A binder for this site has to cover greasy side chains without stranding the polar groups among them. The target, a RelE/ParE family toxin from a Flavobacteriaceae type II toxin-antitoxin system, presents a threonine-rich helix, a strand bearing phenylalanine and leucine, and loops carrying lysines. The structures and binding effects described here all came from prediction, not measurement.

Target sequence: MKYIVEWTLLADASFEDELDFILLKWNNQEVLKFIDLVDQTITTLATGTIQGKVSKKSKIRSFLISKQTTLFFSVDEQNKQIYILLFWNNKSNPKTLKRLLERFE

Starting binder, a 75-residue minibinder: MEIRFEEVEGRIVVSLSYKGDELNFIANDEELEDIVKDFLKKNGFSDEEIEKIAKEAEETYLKLKKKIEEERALQ

Backbone model:
């Protein structure tokens, strides 16, 4: 275990919103698949091996959980911590995304 | 345009980067091509470039997947 993962309140709320959306649109089996994808994603991030390019203007990185949901997160390399910031529904208004993420910049 | 493939605990993580836009995901057989194409379309690539790059990404993914599967079979 290389990184400690912390969730923001916004991440908690938006995760539950995504579960509610999936349950309403499809069914419980799809909810369970989504939860498994989230678990795989967070486990992968916690290894600390995902580098890619980091934006110089923003420390916020993204990870596509599924075609419908993007995870936004940040990395504190000094403290070996990963902050889960937001679970974003990809069909939502991109102007809202910018406002939500500005609080973490 | 940069595409990176990394094996992380038996999973293949793909990182797409272009002019400050970035996307990371765990690759799978069903969604890789669509995800790559959508990222390229968002960033203004031509249809010809999109098809070529997505095909190359798929081929790289399949080679890596096969290598991972073969390594597990030897354990």
């Amino acid at each position: 275990m290389k990184y400690i993962v912390e969730w923001t309140l916004l991440a908690d709320a938006s995760f539950e919103d995504e579960l509610d959306f999936i349950l309403l649109k499809w069914n419980n089996q799809e909810v369970l698949k989504f939860i498994d994808l989230v678990d795989q994603t967070i486990t992968t991030l916690a290894t600390g091996t995902i580098q890619g390019k980091v934006s110089k203007k923003s420390k916020i990185r993204s990870f596509l959980i599924s075609k419908q949901t993007t995870l936004f997160f940040s990395v504190d390399e000094q403290n070996k911590q990963i902050y889960i910031l937001l679970f974003w529904n990809n069909k939502s208004n991109p102007k809202t995304l910018k406002r939500l993420l500005e609080r973490f910049e | 345009m940069e595409i990176r493939f990394e094996e992380v605990e038996g999973r293949i993580v793909v990182s797409l980067s272009y002019k400050g836009d970035e996307l990371n995901f765990i690759a799978n057989d069903e969604e890789l091509e669509d995800i790559v194409k959508d990222f390229l379309k968002k960033n203004g690539f031509s249809d010809e470039e999109i098809e070529k790059i997505a095909k190359e990404a798929e081929e790289t993914y399949l080679k890596l997947k096969k290598k991972i599967e073969e390594e597990r079979a030897l354990q």

In the starting model, the binder's third strand paired with the target's backbone at Leu64. Each design made substitutions in the template, meaning the best binder so far, and was compared with it. Below, substitutions are always the binder's, and the residues they contact are the target's.

Glu9→Arg/Val13→Ile rendered the binder far less sticky in the prediction. Glu9, in a loop, had rested on Thr47, and Val13, in the second strand, on Ile50 and Phe63. The new design could not be placed reliably, so no contacts explained the loss, and neither substitution could be singled out.

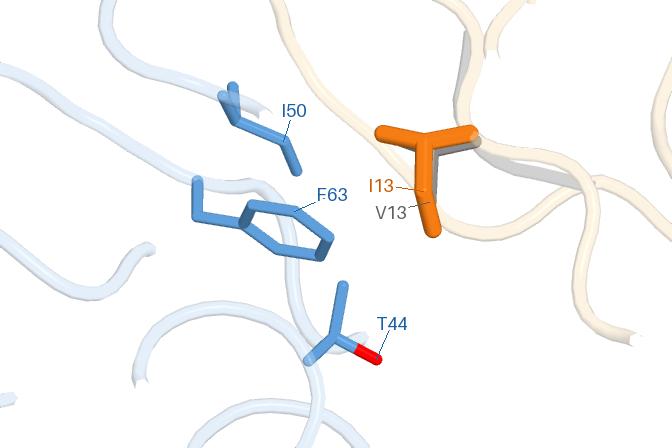
Val13→Ile near target Thr44, Ile50 and Phe63, with the old side chain gray, the new one orange and target residues blue. Dashes in these pictures mark polar contacts in a single prediction; the text follows the consensus of the predictions, so the two can differ.

Ile3→Val/Arg11→Pro made the binder more potent in the model and became the template. First-strand position 3 had no steady contact either way, and loop position 11 only grazed Gln40 and Thr44, with arginine also brushing Thr43. Elsewhere, binder Val8 gained Ile50, Ile26 gained Thr41 and Asp21 formed a salt bridge with Lys53, while Asn24 lost a hydrogen bond to Ser62's backbone. Proline may have stiffened the loop, though its effect was not isolated.

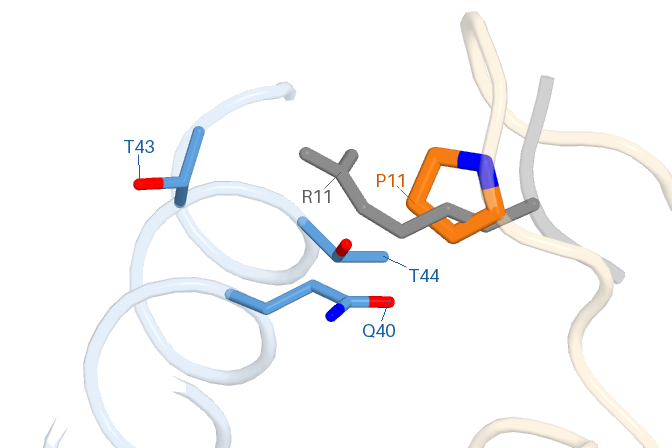
Arg11→Pro near target Gln40, Thr43 and Thr44.

With Val8→Tyr/Phe25→Tyr, predicted binding worsened sharply. In the loop, Val8 had nestled against Thr44, Thr47, Thr49 and Ile50; tyrosine gave up Thr47 but hydrogen-bonded to Thr49's backbone. Third-strand position 25 stayed on Leu64, and the binder's salt bridge to Lys53 vanished. Either tyrosine could have been responsible.

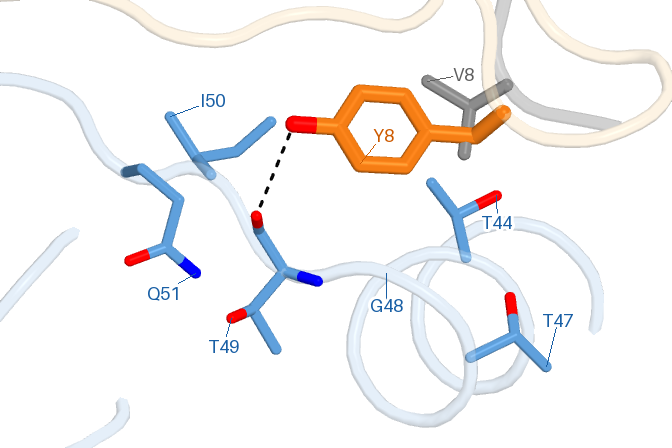
Val8→Tyr beside target Thr44, Thr47, Thr49 and Ile50.

Ile35→Ser left the binder much weaker, as modelled. From the first helix, isoleucine had lain against Leu64 and Lys67, whereas serine hardly reached Leu64. A small polar side chain probably left that greasy surface poorly covered.

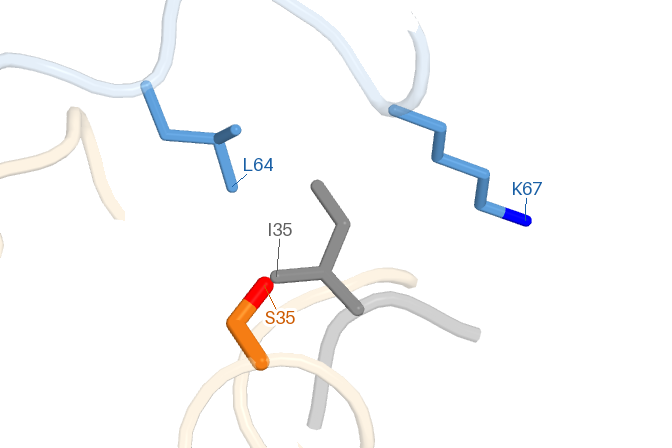
Ile35→Ser beside target Leu64 and Lys67.

Asn24→Val, in the third strand, was predicted to bind more loosely than the template. Valine kept asparagine's contacts with Gly52 and Phe63 and its backbone hydrogen bond to Leu64. Binder Ile26 slipped off Thr41, but the local contacts offered no explanation.

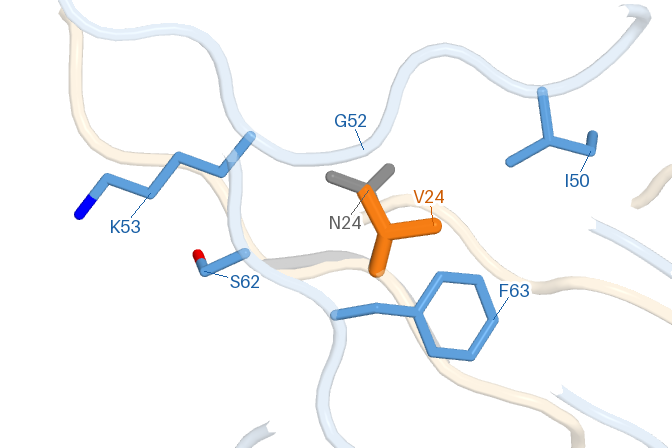
Asn24→Val beside target Gly52 and Phe63.

Val8→Leu was computed to be a far worse binder. Leucine held Thr44 and Thr49 but lost Thr47 and Ile50, and binder Glu31 lost its hydrogen bond to Lys67's backbone. Together with the tyrosine design, this suggested a niche suited to a compact side chain.

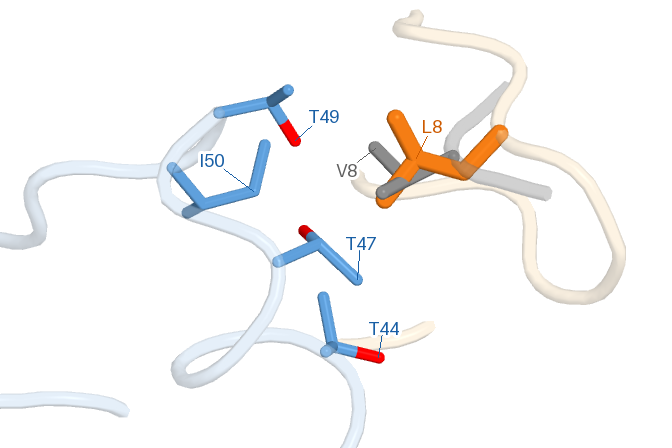
Val8→Leu among target Thr44, Thr47, Thr49 and Ile50.

Val13→Ala/Asp34→Lys rendered the modelled binder far less sticky. Alanine only skimmed Thr44 and Ile50, leaving Phe63 behind. In the first helix, lysine abolished Asp34's salt bridge with Lys67, and the whole binder shifted. Lost packing and repulsion between like charges were both plausible causes.

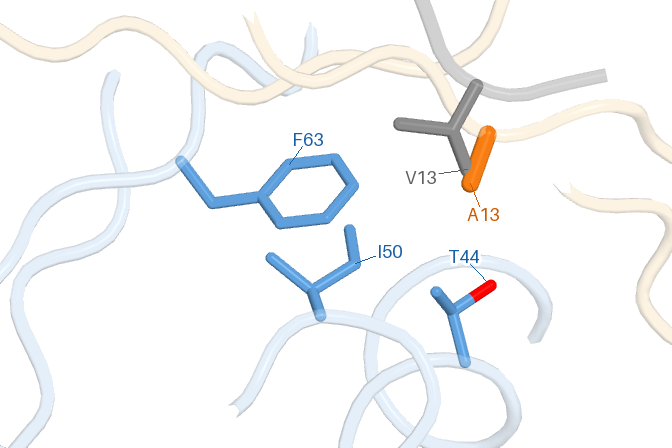
Val13→Ala near target Thr44, Ile50 and Phe63.

Leu23→Val made the binder more potent in the prediction and was carried forward as the template. This third-strand position sat against Leu64 before and after, and binder Val8 lost Thr49, so contacts did not account for the gain. Valine, which branches close to the backbone, favors strands and may have steadied this one.

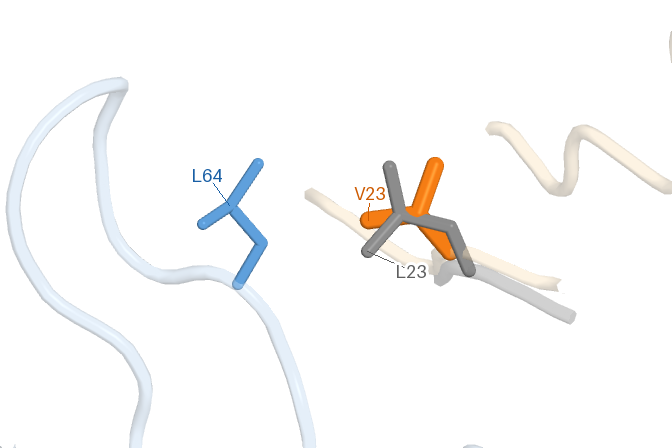
Leu23→Val against target Leu64.

With Asn24→Phe/Glu31→Ala, computed binding worsened. Phenylalanine added Ile50 and Lys53 to asparagine's contacts. In the loop after the third strand, Glu31 had leaned on Ser66 and Lys67 and hydrogen-bonded to the latter's backbone, while alanine held nothing steadily. Broader packing at one position did not guarantee a better design.

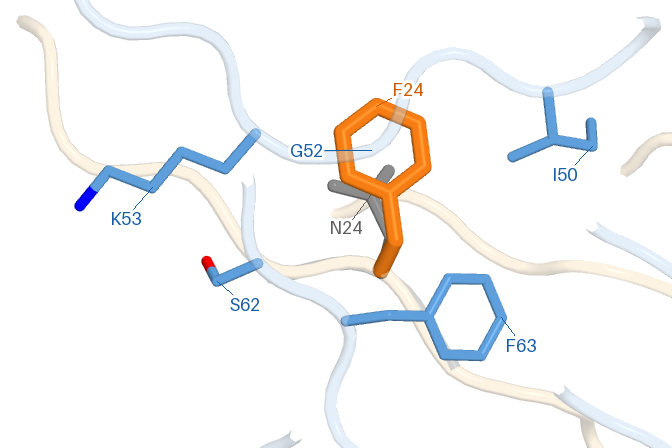
Asn24→Phe among target Ile50, Gly52, Lys53 and Phe63.

Val13→Lys left a much weaker predicted binder. Lysine still touched Ile50 but lost Phe63, and binder Val8 came away from Thr47. A long, charged side chain was probably a poor match for this hydrophobic patch.

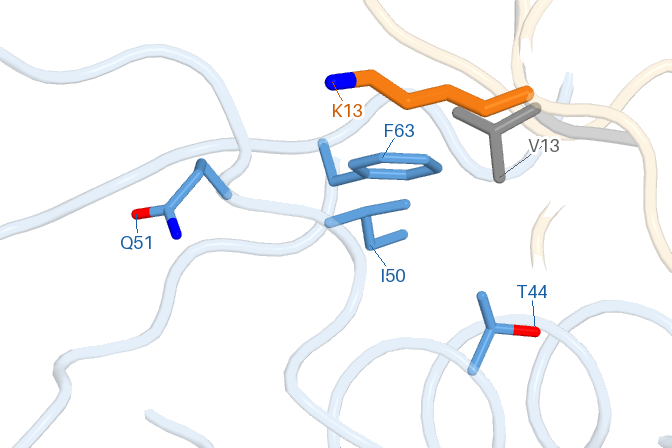
Val13→Lys near target Ile50 and Phe63.

Asn24→Ile/Leu74→Lys was expected to bind far more loosely than the template. Isoleucine traded Gly52 for Ile50 while keeping Phe63 and the backbone pairing, and binder Glu31 lost its hydrogen bond. Position 74, in the second helix, had no steady target contact either way, although an indirect effect remained possible.

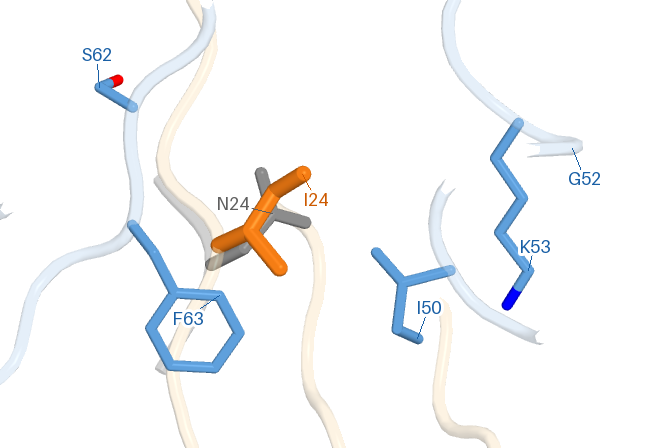
Asn24→Ile near target Ile50, Gly52 and Phe63.

Glu31→Asn was modelled as a far worse binder. Asparagine kept no steady hold on Ser66 or Lys67, the binder moved, and its Phe25 left Leu64. Like alanine, asparagine is shorter than glutamate and uncharged, so reach and negative charge may both have mattered beside this lysine.

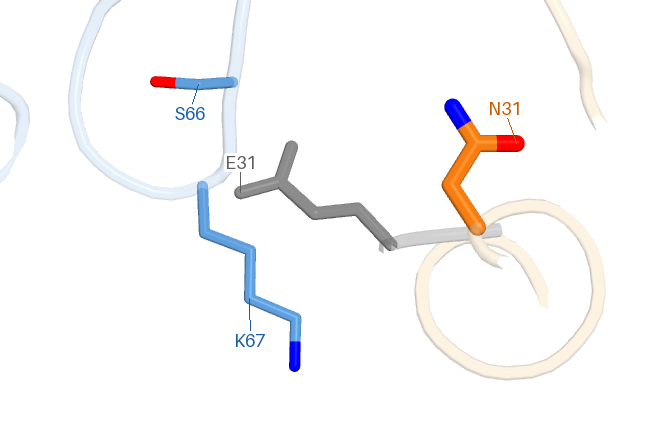
Glu31→Asn near target Ser66 and Lys67.

Asn24→Ile/Ile26→Tyr rendered the binder far less sticky in the model. Ile24 touched Ile50, Phe63 and Phe73 but not Gly52. At third-strand position 26, tyrosine kept Thr41 and Phe63, exchanged Gln40 for Leu37 and hydrogen-bonded to Thr41. The binder shifted, and its Val8 left Thr47 and Ile50. Since the other Ile24 design also fared badly, tyrosine could not simply be blamed.

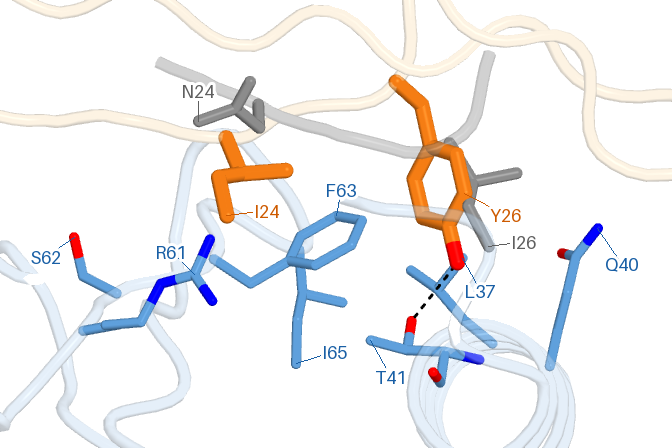
Asn24→Ile/Ile26→Tyr among target Leu37, Gln40, Thr41 and Phe63.

Asn24→Gly lowered the binder's predicted potency. Glycine kept the backbone bond to Leu64 and added another to Ser62, but had no side chain to rest on Gly52 or Phe63, and the binder shifted. Extra backbone pairing apparently could not replace asparagine's fit.

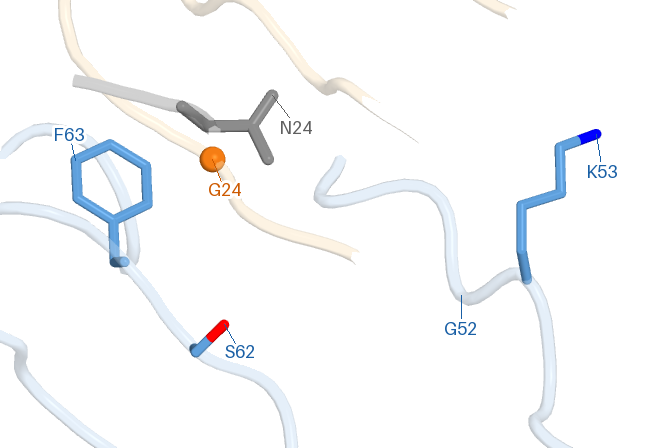
Asn24→Gly near target Gly52, Ser62 and Phe63.

With Asn24→Ala, modelled binding worsened. Alanine retained Phe63 and the backbone bond but lost Gly52. Valine had kept that contact and still fallen short, so asparagine's shape or polarity probably contributed something the contacts did not reveal.

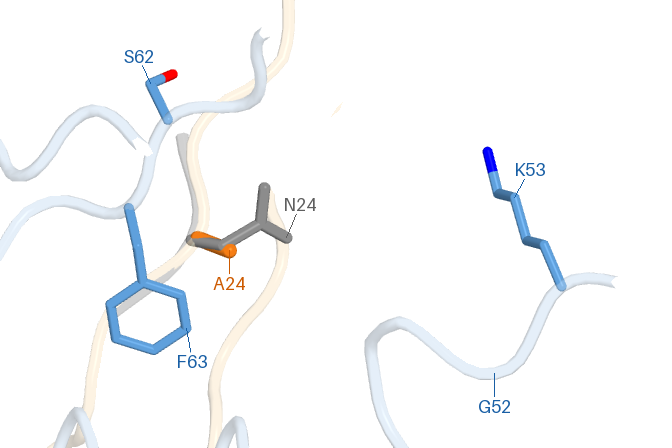
Asn24→Ala near target Gly52 and Phe63.

Glu6→Asp left the binder about equally good in the prediction, and the template was kept. This first-strand glutamate had only brushed Thr49 and Ile50, and aspartate brushed Ile50 alone. Shortening a side chain at the rim, with its charge intact, seemed to matter little.

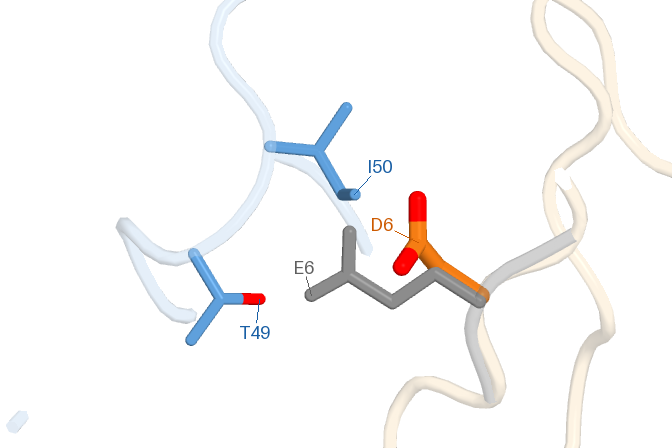
Glu6→Asp near target Thr49 and Ile50.

Glu9→Asp/Val13→His was computed to bind far more loosely than the template. Aspartate lost Glu9's faint touch on Thr47. Histidine still met Ile50 and Phe63, but binder Val8 lost Thr47 and Ile50, and Ile26 lost Gln40. The larger, polar ring may have displaced its neighbors, though the substitutions were not tested separately.

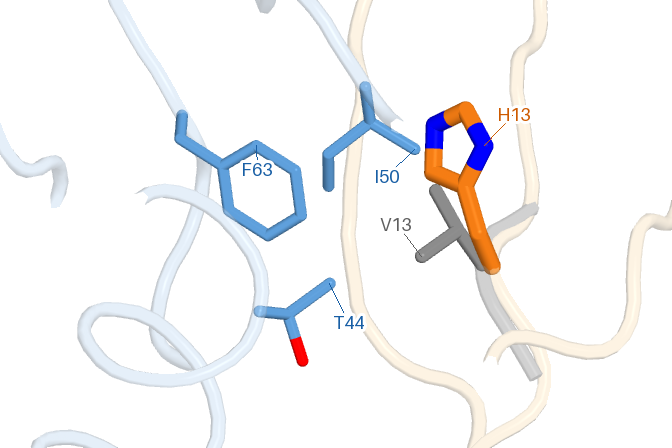
Val13→His beside target Thr44, Ile50 and Phe63.

Ile35→Val was predicted to be a worse binder. Valine, one carbon shorter, kept Leu64 but no longer reached Lys67. The loss was milder than with serine, suggesting that both greasiness and length counted here.

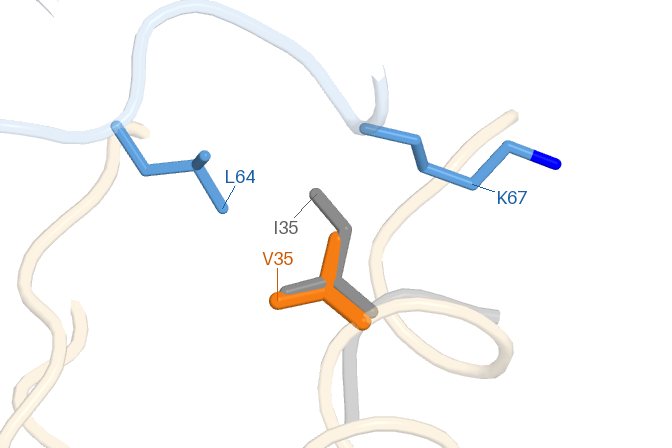
Ile35→Val beside target Leu64 and Lys67.

The best design overall therefore carried Ile3→Val/Arg11→Pro/Leu23→Val. It was predicted to bind far better than the starting design, with a confidently modelled interface.

Final binder: MEVRFEEVEGPIVVSLSYKGDEVNFIANDEELEDIVKDFLKKNGFSDEEIEKIAKEAEETYLKLKKKIEEERALQ

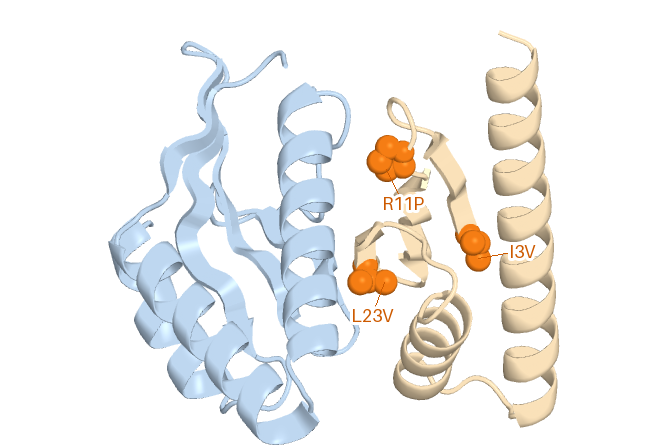
The final complex, with the target pale blue, the binder pale orange and side chains that differ from the start as orange spheres.

For this target, the predictions favored a binder strand paired with Leu64 and flanked by closely fitted hydrophobic side chains. Compact valines suited binder position 8, against Thr44, Thr47 and Ile50, and position 13, against Ile50 and Phe63. Binder Val23, Phe25 and Ile35 covered Leu64, with isoleucine long enough to reach Lys67 too, while Ile26 lay on Gln40, Thr41 and Phe63. At position 24, asparagine outperformed every replacement tried. Acidic binder residues met the target's lysines: Asp21 at Lys53, and Glu31 and Asp34 at Lys67. Away from this core, the models favored Val3 and Pro11 as a pair.

The predictions argued against extra bulk at position 8, charge at 13, shorter side chains at 35 and loss of the glutamate at 31. They also cautioned against trusting a new hydrogen bond or a wider contact patch when the rest of the interface loosened.